Mutating a nanobody against a bacterial MoaD/ThiS family protein

The target, a MoaD/ThiS family protein from bacteria: MSAGTLAAGTPAAGLVRVTLPAALTEFTGGRSTVDVPGAPAPVGDILAALGAAHPGVRDRLITERGHLRPHVNIFVDGENIRFLSGLDTPVTDGAELVVLPAVSGG

The starting nanobody binder, numbered sequentially along its chain: QVQLVESGGGLVQAGGSLTLSCVASGRTSSILAMGWFRQAPGKEREFVAAISSRRGSTNYADSVKGRFTISRDDAKNTVYLQMNSLKPEETAVYYCAAEAFDYSRGYILIYIYWGQGTQVTVSS

Co-folded model of the target and the binder:
Amino acid sequence: MSAGTLAAGTPAAGLVRVTLPAALTEFTGGRSTVDVPGAPAPVGDILAALGAAHPGVRDRLITERGHLRPHVNIFVDGENIRFLSGLDTPVTDGAELVVLPAVSGG
Amino acid sequence: QVQLVESGGGLVQAGGSLTLSCVASGRTSSILAMGWFRQAPGKEREFVAAISSRRGSTNYADSVKGRFTISRDDAKNTVYLQMNSLKPEETAVYYCAAEAFDYSRGYILIYIYWGQGTQVTVSS
Repeated sequence: MSAGTLAAGTPAAGLVRVTLPAALTEFTGGRSTVDVPGAPAPVGDILAALGAAHPGVRDRLITERGHLRPHVNIFVDGENIRFLSGLDTPVTDGAELVVLPAVSGG
Repeated sequence: QVQLVESGGGLVQAGGSLTLSCVASGRTSSILAMGWFRQAPGKEREFVAAISSRRGSTNYADSVKGRFTISRDDAKNTVYLQMNSLKPEETAVYYCAAEAFDYSRGYILIYIYWGQGTQVTVSS
């Protein structure tokens, strides 16, 4: 959860703040939070912009067929997109995306 | 830790209605979502419905959309499944499950906590 990491600024207009798990920060120069352009847009388009800005990240999130990897969870403004429209979920200007890994319970 | 206790199961005629309840106790602040699964004899457990803890957003299996409604009462740490227009093939043990965040490892533990199940029998 990234609720306690909201800094002094909201992302600039047209940007989405994306918080990434530690395993992906090697692709962002060590930053756990990056701003990605393109809002408003579906989650899928924001992830594409993320991958364009930070090569290597998209392959860790999305399969070659364009599906979210099973162990990857994405929250838009605190809500898991599985409760919304998945990768088609609209992301508004200034929204926050949080990417978290998941493991299955027994 | 989180404990889940289901209630409300029973015998109902086809076309009838039944409400299941699931009460969560323990470290409920870690719960990200609660949901219902069901398992009919000889079949694999299948997803029925879920509700998120933050906004109460819901998700339903296609087979139950329009007939089942999941809801919650945060004051009672309780999730409900209202089942309408029940069909005989929906006879199953219904399980409550919860998904939680592991703050020490930064993982989501998908449906780590389970109740004991409650039997729903839909007679024709």

Every structure and binding effect described here is predicted by computer, and none is measured.

Is the I108P mutant a stronger or a weaker binder than the starting design, our first reference? Prediction: weaker. Ile108, in the binder's CDR3 loop, rests against the target's Asn73, Phe75, Leu100 and Ala102, while its backbone hydrogen-bonds to the backbone of the target's Pro101 and Val103. With proline, the model finds no reliable way to seat the binder. Proline has no backbone NH to donate and less reach than isoleucine, so it probably disturbs both the backbone pairing and the hydrophobic fit.

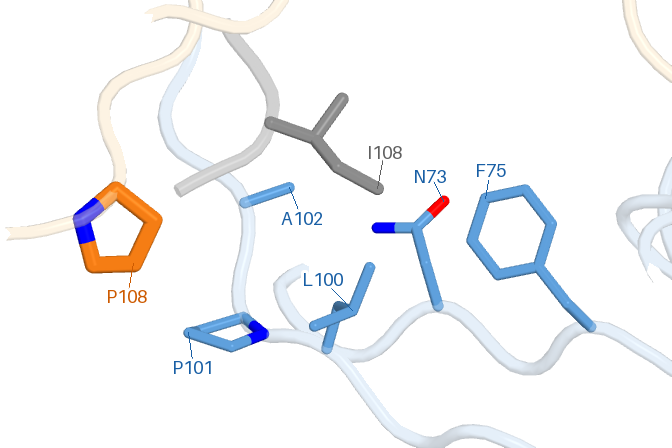
I108P laid onto the earlier design's pose near target Asn73, Phe75 and Leu100, with the old side chain gray, the new one orange and target residues blue. The close-ups each come from a single predicted structure, whose polar contacts are dashed; a bond that most other predictions lack is treated as absent in the text.

Would F101Y and I108F together make the binder better? Prediction: probably not; it looks worse. In the reference, CDR3's Phe101 leans on the target's Leu100, which Ile108 also touches. The mutant has no dependable modelled complex. An added hydroxyl at 101 or a bulky ring at 108 could upset this largely nonpolar patch, but the pair does not tell us which mutation matters.

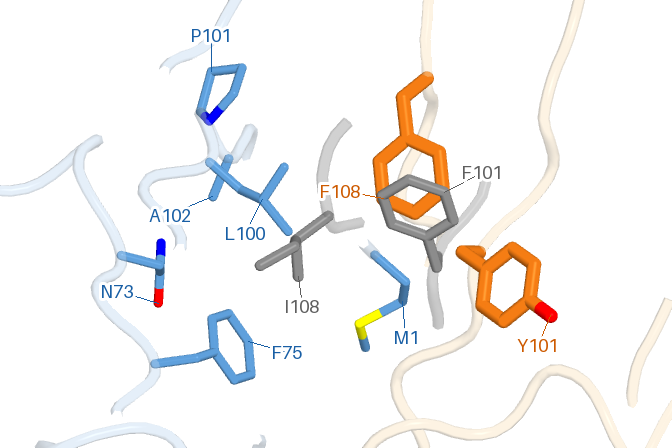
F101Y and I108F laid onto the earlier design's pose, with target Asn73, Phe75, Leu100 and Pro101.

Would S52A leave the binder holding the target any differently from the reference? Prediction: yes, more weakly. The binder's Ser52, in CDR2, hydrogen-bonds to the target's Glu79 and lies against its Phe83. Alanine leaves the binder's placement uncertain. Since it is simply serine without the hydroxyl, the lost bond to the glutamate is the likely cause.

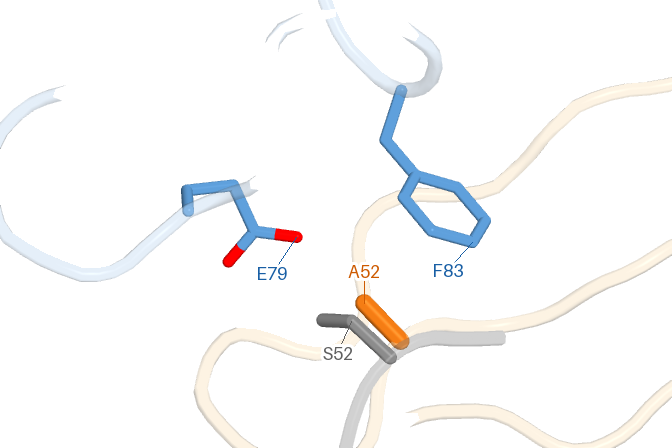
S52A beside target Glu79 and Phe83.

Is the I108T mutant a stronger binder than the reference? Prediction: no, weaker. Threonine branches at its first side-chain carbon, as isoleucine does, and keeps the backbone NH, yet no convincing complex emerges. It is shorter and more polar, which suggests that the target's Phe75 and Leu100 need enough hydrocarbon against them and that backbone bonding alone is insufficient.

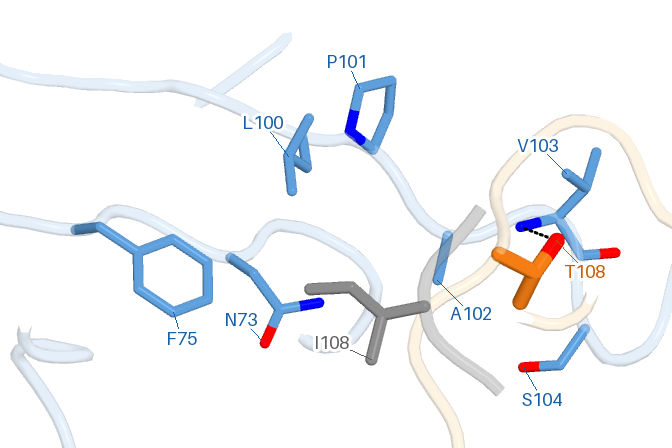
I108T among target Asn73, Phe75, Leu100 and the stretch from Pro101 to Ser104.

Which word fits the I108Y mutant's binding, stronger or weaker? Prediction: weaker. The close fit of the binder's Ile108 against the target's Asn73, Phe75, Leu100 and Ala102 again gives way to an unresolved binding mode. Tyrosine offers plenty of surface, but its long, flat ring may not fit where a compact aliphatic group does. The starting design remains the reference.

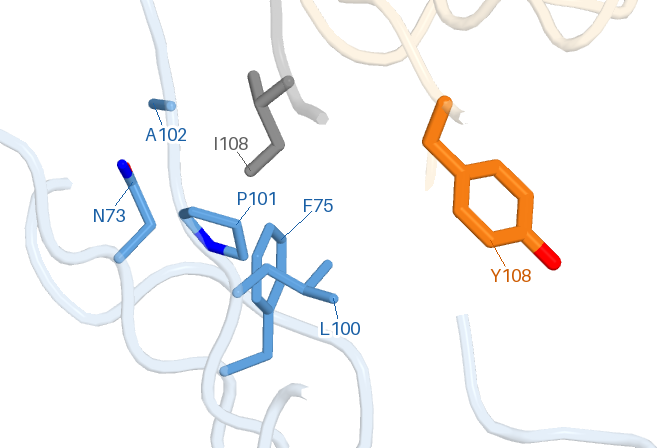
I108Y laid onto the earlier design's pose, with target Asn73, Phe75, Leu100 and Ala102.

Would R55F improve the binder? Prediction: probably, yes. Arg55, in the binder's CDR2, hydrogen-bonds to the backbone of the target's Asp77 and lies along Glu79. Phenylalanine gives up that bond and covers both Gly78 and Glu79. Arginine might seem the natural partner for an acidic loop, but it forms no salt bridge here. Glycine leaves the loop's backbone exposed, and a flat ring probably suits that surface better. This mutant becomes the reference.

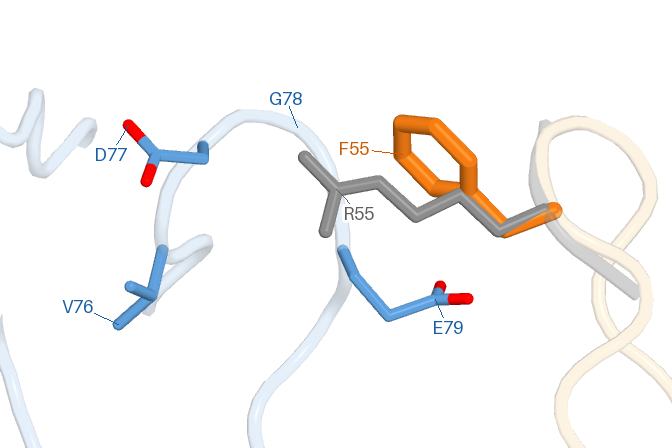
R55F against the target loop containing Asp77, Gly78 and Glu79.

Would F55Y change how tightly the binder holds the target? Prediction: no, essentially not. Tyrosine keeps the ring against the target's Gly78 and Glu79 and regains a hydrogen bond to the Asp77 backbone. The ring thus appears to be what counts. An exposed hydrogen bond often adds little, because it replaces bonds to water. Phe55 stays in the reference.

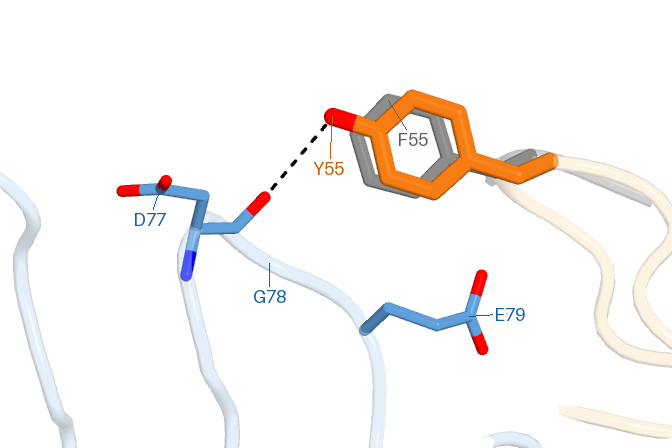
F55Y beside target Asp77, Gly78 and Glu79.

Is the mutant combining F55R and E99N a stronger binder than the reference? Prediction: no, far weaker. The reference has Phe55 on the target's Gly78 and Glu79, and a salt bridge from CDR3's Glu99 to the target's Arg82. The mutant cannot be placed with confidence. F55R alone would merely restore the starting design, which has a defined interface, so the further damage probably comes from E99N. Neutral, shorter asparagine cannot pair with the arginine's charge.

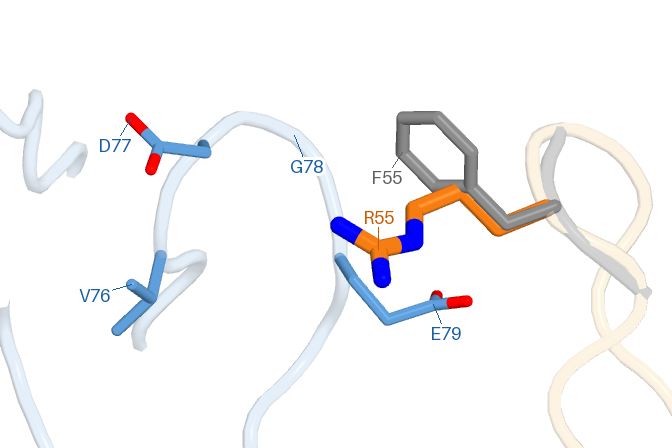
F55R from the double mutant, laid onto the earlier design's pose, with target Asp77, Gly78 and Glu79.

Is binding stronger or weaker with S52F? Prediction: much weaker. A ring at the binder's position 52 might be expected to stack on the target's Phe83, but the model settles on no credible complex. Like alanine, phenylalanine cannot make serine's hydrogen bond to the target's Glu79. Its bulk probably also crowds the space beside Phe83, which would explain the larger setback.

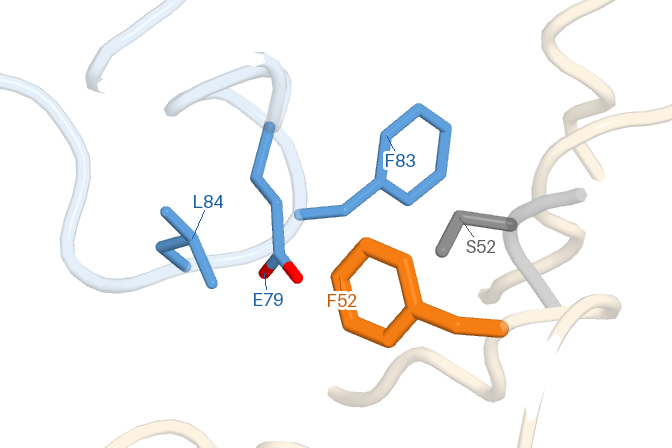
S52F with target Glu79, Phe83 and Leu84.

Would L109Y make the binder better? Prediction: probably not; it looks worse. Leu109, in the binder's CDR3, only grazes the target's Val103. Tyrosine makes fuller contact with that valine, but the binder's Tyr107 and Ile110 both lose their packing against it. The new contact seems to come at its neighbors' expense, so Leu109 is kept.

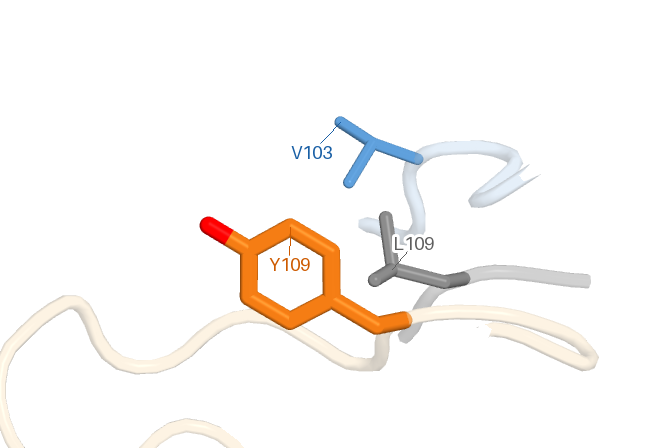
L109Y next to target Val103.

Would S57V make the binder grip the target any differently? Prediction: yes, far more weakly. The binder's Ser57, in CDR2, hydrogen-bonds to the target's Glu79 and nestles against both Glu79 and Phe83. With valine, no trustworthy arrangement is found. Valine removes the hydroxyl and puts a branched, nonpolar group beside a carboxylate, and either change could hurt. Serines 52 and 57 appear to share the job of holding that glutamate.

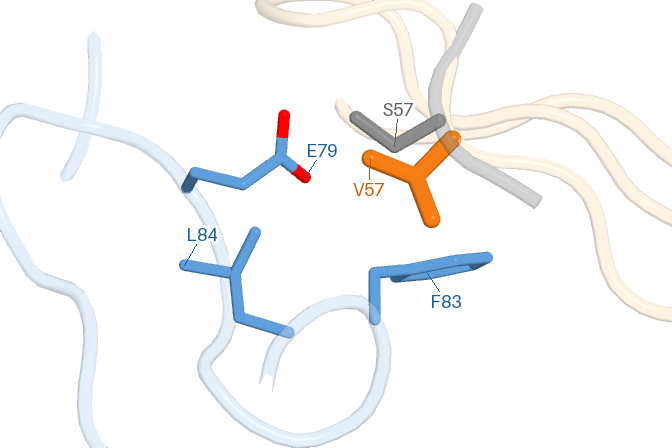
S57V with target Glu79, Phe83 and Leu84.

Is the I51L mutant a stronger binder than the reference? Prediction: no, weaker. Isoleucine and leucine at this CDR2 position both have only marginal contact with the target's Phe83, so the contacts do not explain the result. Residue 51 usually points into a nanobody's core, and a change in its shape might shift the loop that carries the binder's Ser52.

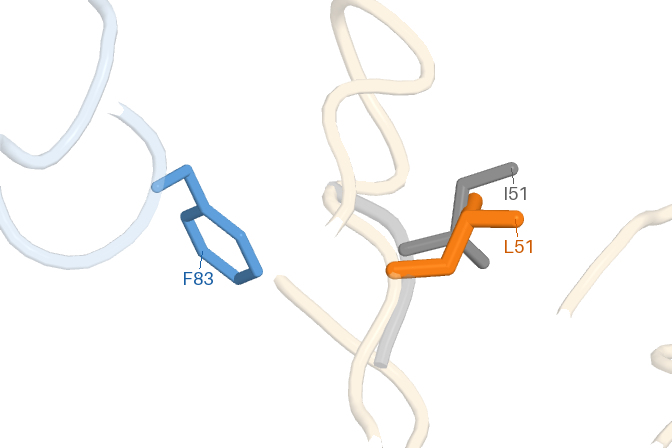
I51L near target Phe83.

Which word describes the Y107I mutant's binding, stronger or weaker? Prediction: stronger. Tyr107, in the binder's CDR3, lies against the target's Pro101 and Val103, and isoleucine touches the same residues. The contacts therefore give no clear reason for the gain. A compact aliphatic side chain may fit these nonpolar partners better, and its branching favors the extended backbone that could help neighboring Ile108 pair with the target. Ile107 joins Phe55 in the reference.

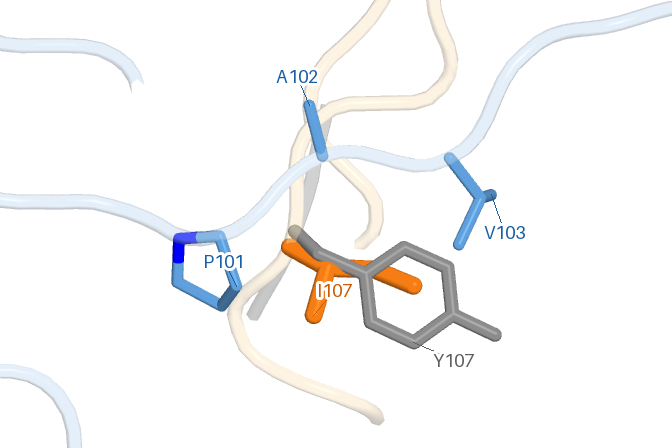
Y107I beside target Pro101, Ala102 and Val103.

Would F55G together with I107Y improve the binder? Prediction: probably not; it looks far worse. The binder's Phe55 covers the target's Gly78 and Glu79, and its Ile107 meets Pro101 and Val103, but the mutant's position on the target is left in doubt. I107Y alone would restore the previous reference, which has a defined complex, so F55G probably accounts for the added loss. Glycine has no side chain to lay over the target's loop and may also loosen CDR2.

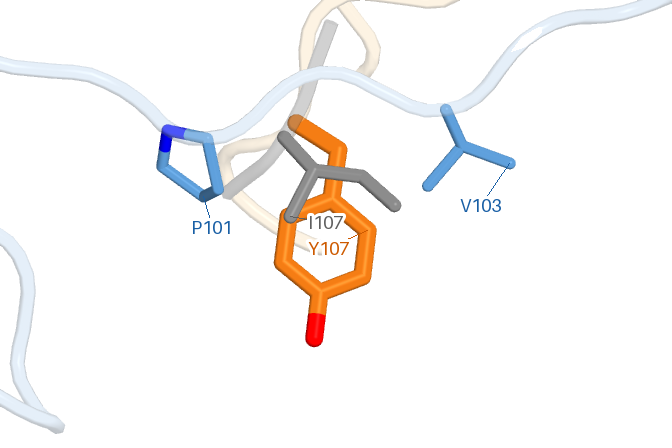
I107Y from the double mutant, with target Pro101 and Val103.

Would N59I leave the binder holding the target any differently from the reference? Prediction: yes, more strongly. Asn59, at the end of the binder's CDR2, hydrogen-bonds to the backbone of the target's Arg82 and touches Phe83. Isoleucine drops the bond and keeps the contact with Phe83, while the binder's Ser57 loses some packing against Glu79. A hydrophobic partner for the Phe83 ring apparently outweighs both losses. N59I is carried forward.

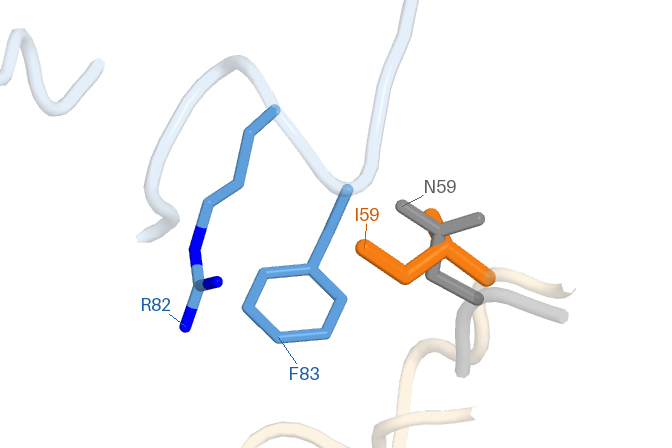
N59I beside target Arg82 and Phe83.

Is the F55R mutant, made alone on this updated reference, a stronger binder? Prediction: no, weaker. Arginine recovers its hydrogen bond to the backbone of the target's Asp77 and still touches Glu79, but the contact with Gly78 is gone. The preference for a ring at the binder's position 55 survives the changes at 59 and 107, which supports the idea that covering this loop matters more than bonding to it.

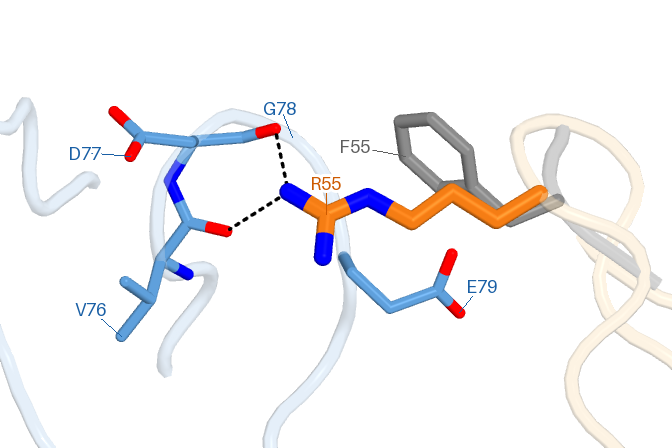
F55R against target Val76, Asp77, Gly78 and Glu79.

Is binding stronger or weaker with G106N and I110P together? Prediction: stronger. Both sit in the binder's CDR3. Residue 106 only brushes the target's Leu100 and Pro101, whether it is glycine or asparagine. Ile110 touches the target's Ala102 and Val103 and makes backbone hydrogen bonds with Val103 and Gly105, whereas proline keeps only the Ala102 contact. The binder's Ile112 also leaves the target's Gly105, and its Leu109 now meets the target's Gly106.

These mostly lost contacts do not explain the gain. Replacing a glycine and introducing a proline can each stiffen a loop, perhaps holding CDR3 nearer its bound shape, but neither mutation can be credited separately. Both enter the reference.

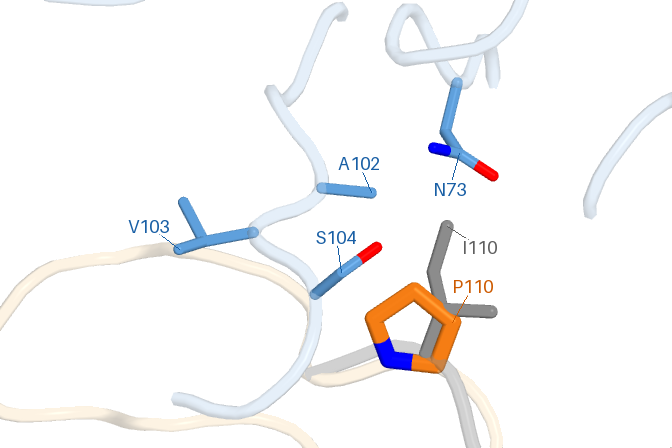
I110P from the double mutant, with target Asn73, Ala102, Val103 and Ser104.

Would I108L make the binder better? Prediction: probably not; it looks worse. Leucine at the binder's position 108 preserves the backbone hydrogen bonds to the target's Pro101 and Val103 and still touches Asn73, Phe75 and Ala102, but it no longer reaches Leu100. The two side chains have the same atoms and differ in where they branch, so this site seems to select for shape as well as hydrophobicity. Ile108 stays.

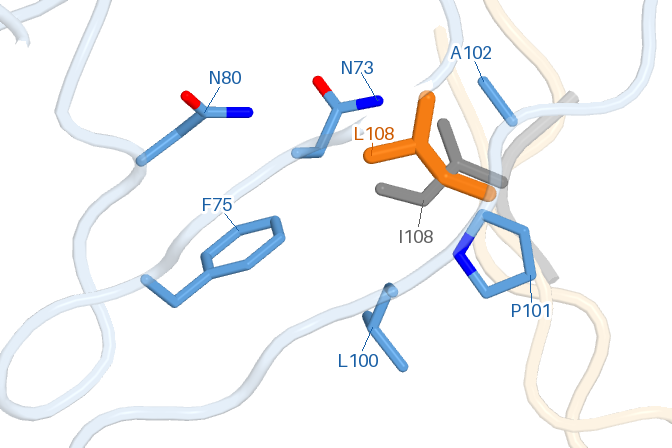
I108L among target Asn73, Phe75, Leu100, Pro101 and Ala102.

Would A33Q change how tightly the binder holds the target? Prediction: yes, it binds more weakly. Ala33, in the binder's CDR1, sits against the target's Phe83. Glutamine keeps that contact, and the binder's Ile59 gains one with the target's Arg82, so lost contacts are not the explanation. A longer, polar side chain may be awkward to bury beside the aromatic ring, especially as it gains no hydrogen bond to the target. Ala33 is retained.

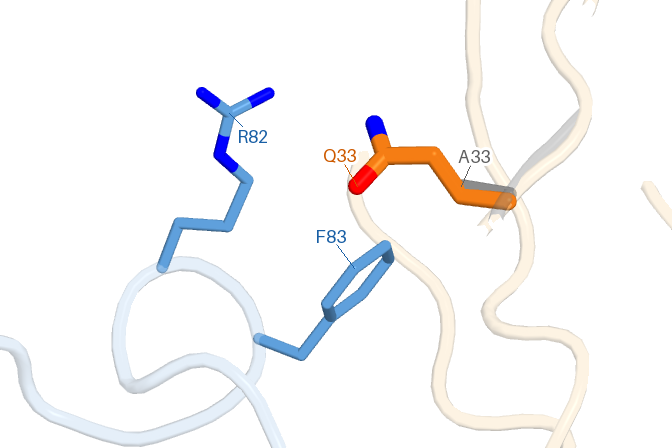
A33Q beside target Arg82 and Phe83.

The best design overall carries R55F, N59I, G106N, Y107I and I110P. It is predicted to bind far better than the starting nanobody, and its interface is modelled with confidence.

Its sequence is: QVQLVESGGGLVQAGGSLTLSCVASGRTSSILAMGWFRQAPGKEREFVAAISSRFGSTIYADSVKGRFTISRDDAKNTVYLQMNSLKPEETAVYYCAAEAFDYSRNIILPYIYWGQGTQVTVSS

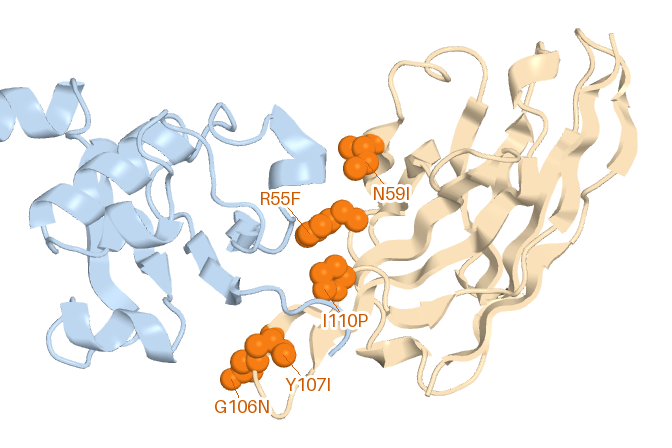
The whole final complex, with the target pale blue, the binder pale orange and the side chains that differ from the start shown as orange spheres.

Around the target's Phe75, Leu100 and C-terminal tail, the predictions favor a closely fitted, hydrophobic CDR3. The binder's Ile108 is central, combining side-chain packing with backbone bonds to the target's Pro101 and Val103, and every replacement tried there fares worse. Isoleucine is preferred to tyrosine at binder position 107, and leucine to tyrosine at 109. Phe101 supplies further contact with the target's Leu100, though it is never changed alone, and the binder's Asn106 and Pro110 are supported only as a pair.

Around the target's helical Phe83, the predictions favor a small residue at binder position 33 and a hydrophobic one at 59, with Ala50 also lining the site and Ile51 left in place. The target's charged residues want specific partners: small hydroxyl side chains at binder positions 52 and 57 for Glu79, and probably an acid at 99 for Arg82, to which the binder's Tyr111 also hydrogen-bonds in the final model. Over the target's Gly78 and Glu79, an aromatic ring at binder position 55 does best, whether phenylalanine or tyrosine.

The predictions argue against removing the partners of the target's Glu79 and Arg82, adding bulk at binder positions 33 and 52, or reshaping Ile108. They also caution against choosing a side chain just to add a hydrogen bond, since at binder positions 55 and 59 a nonpolar residue does as well or better without one.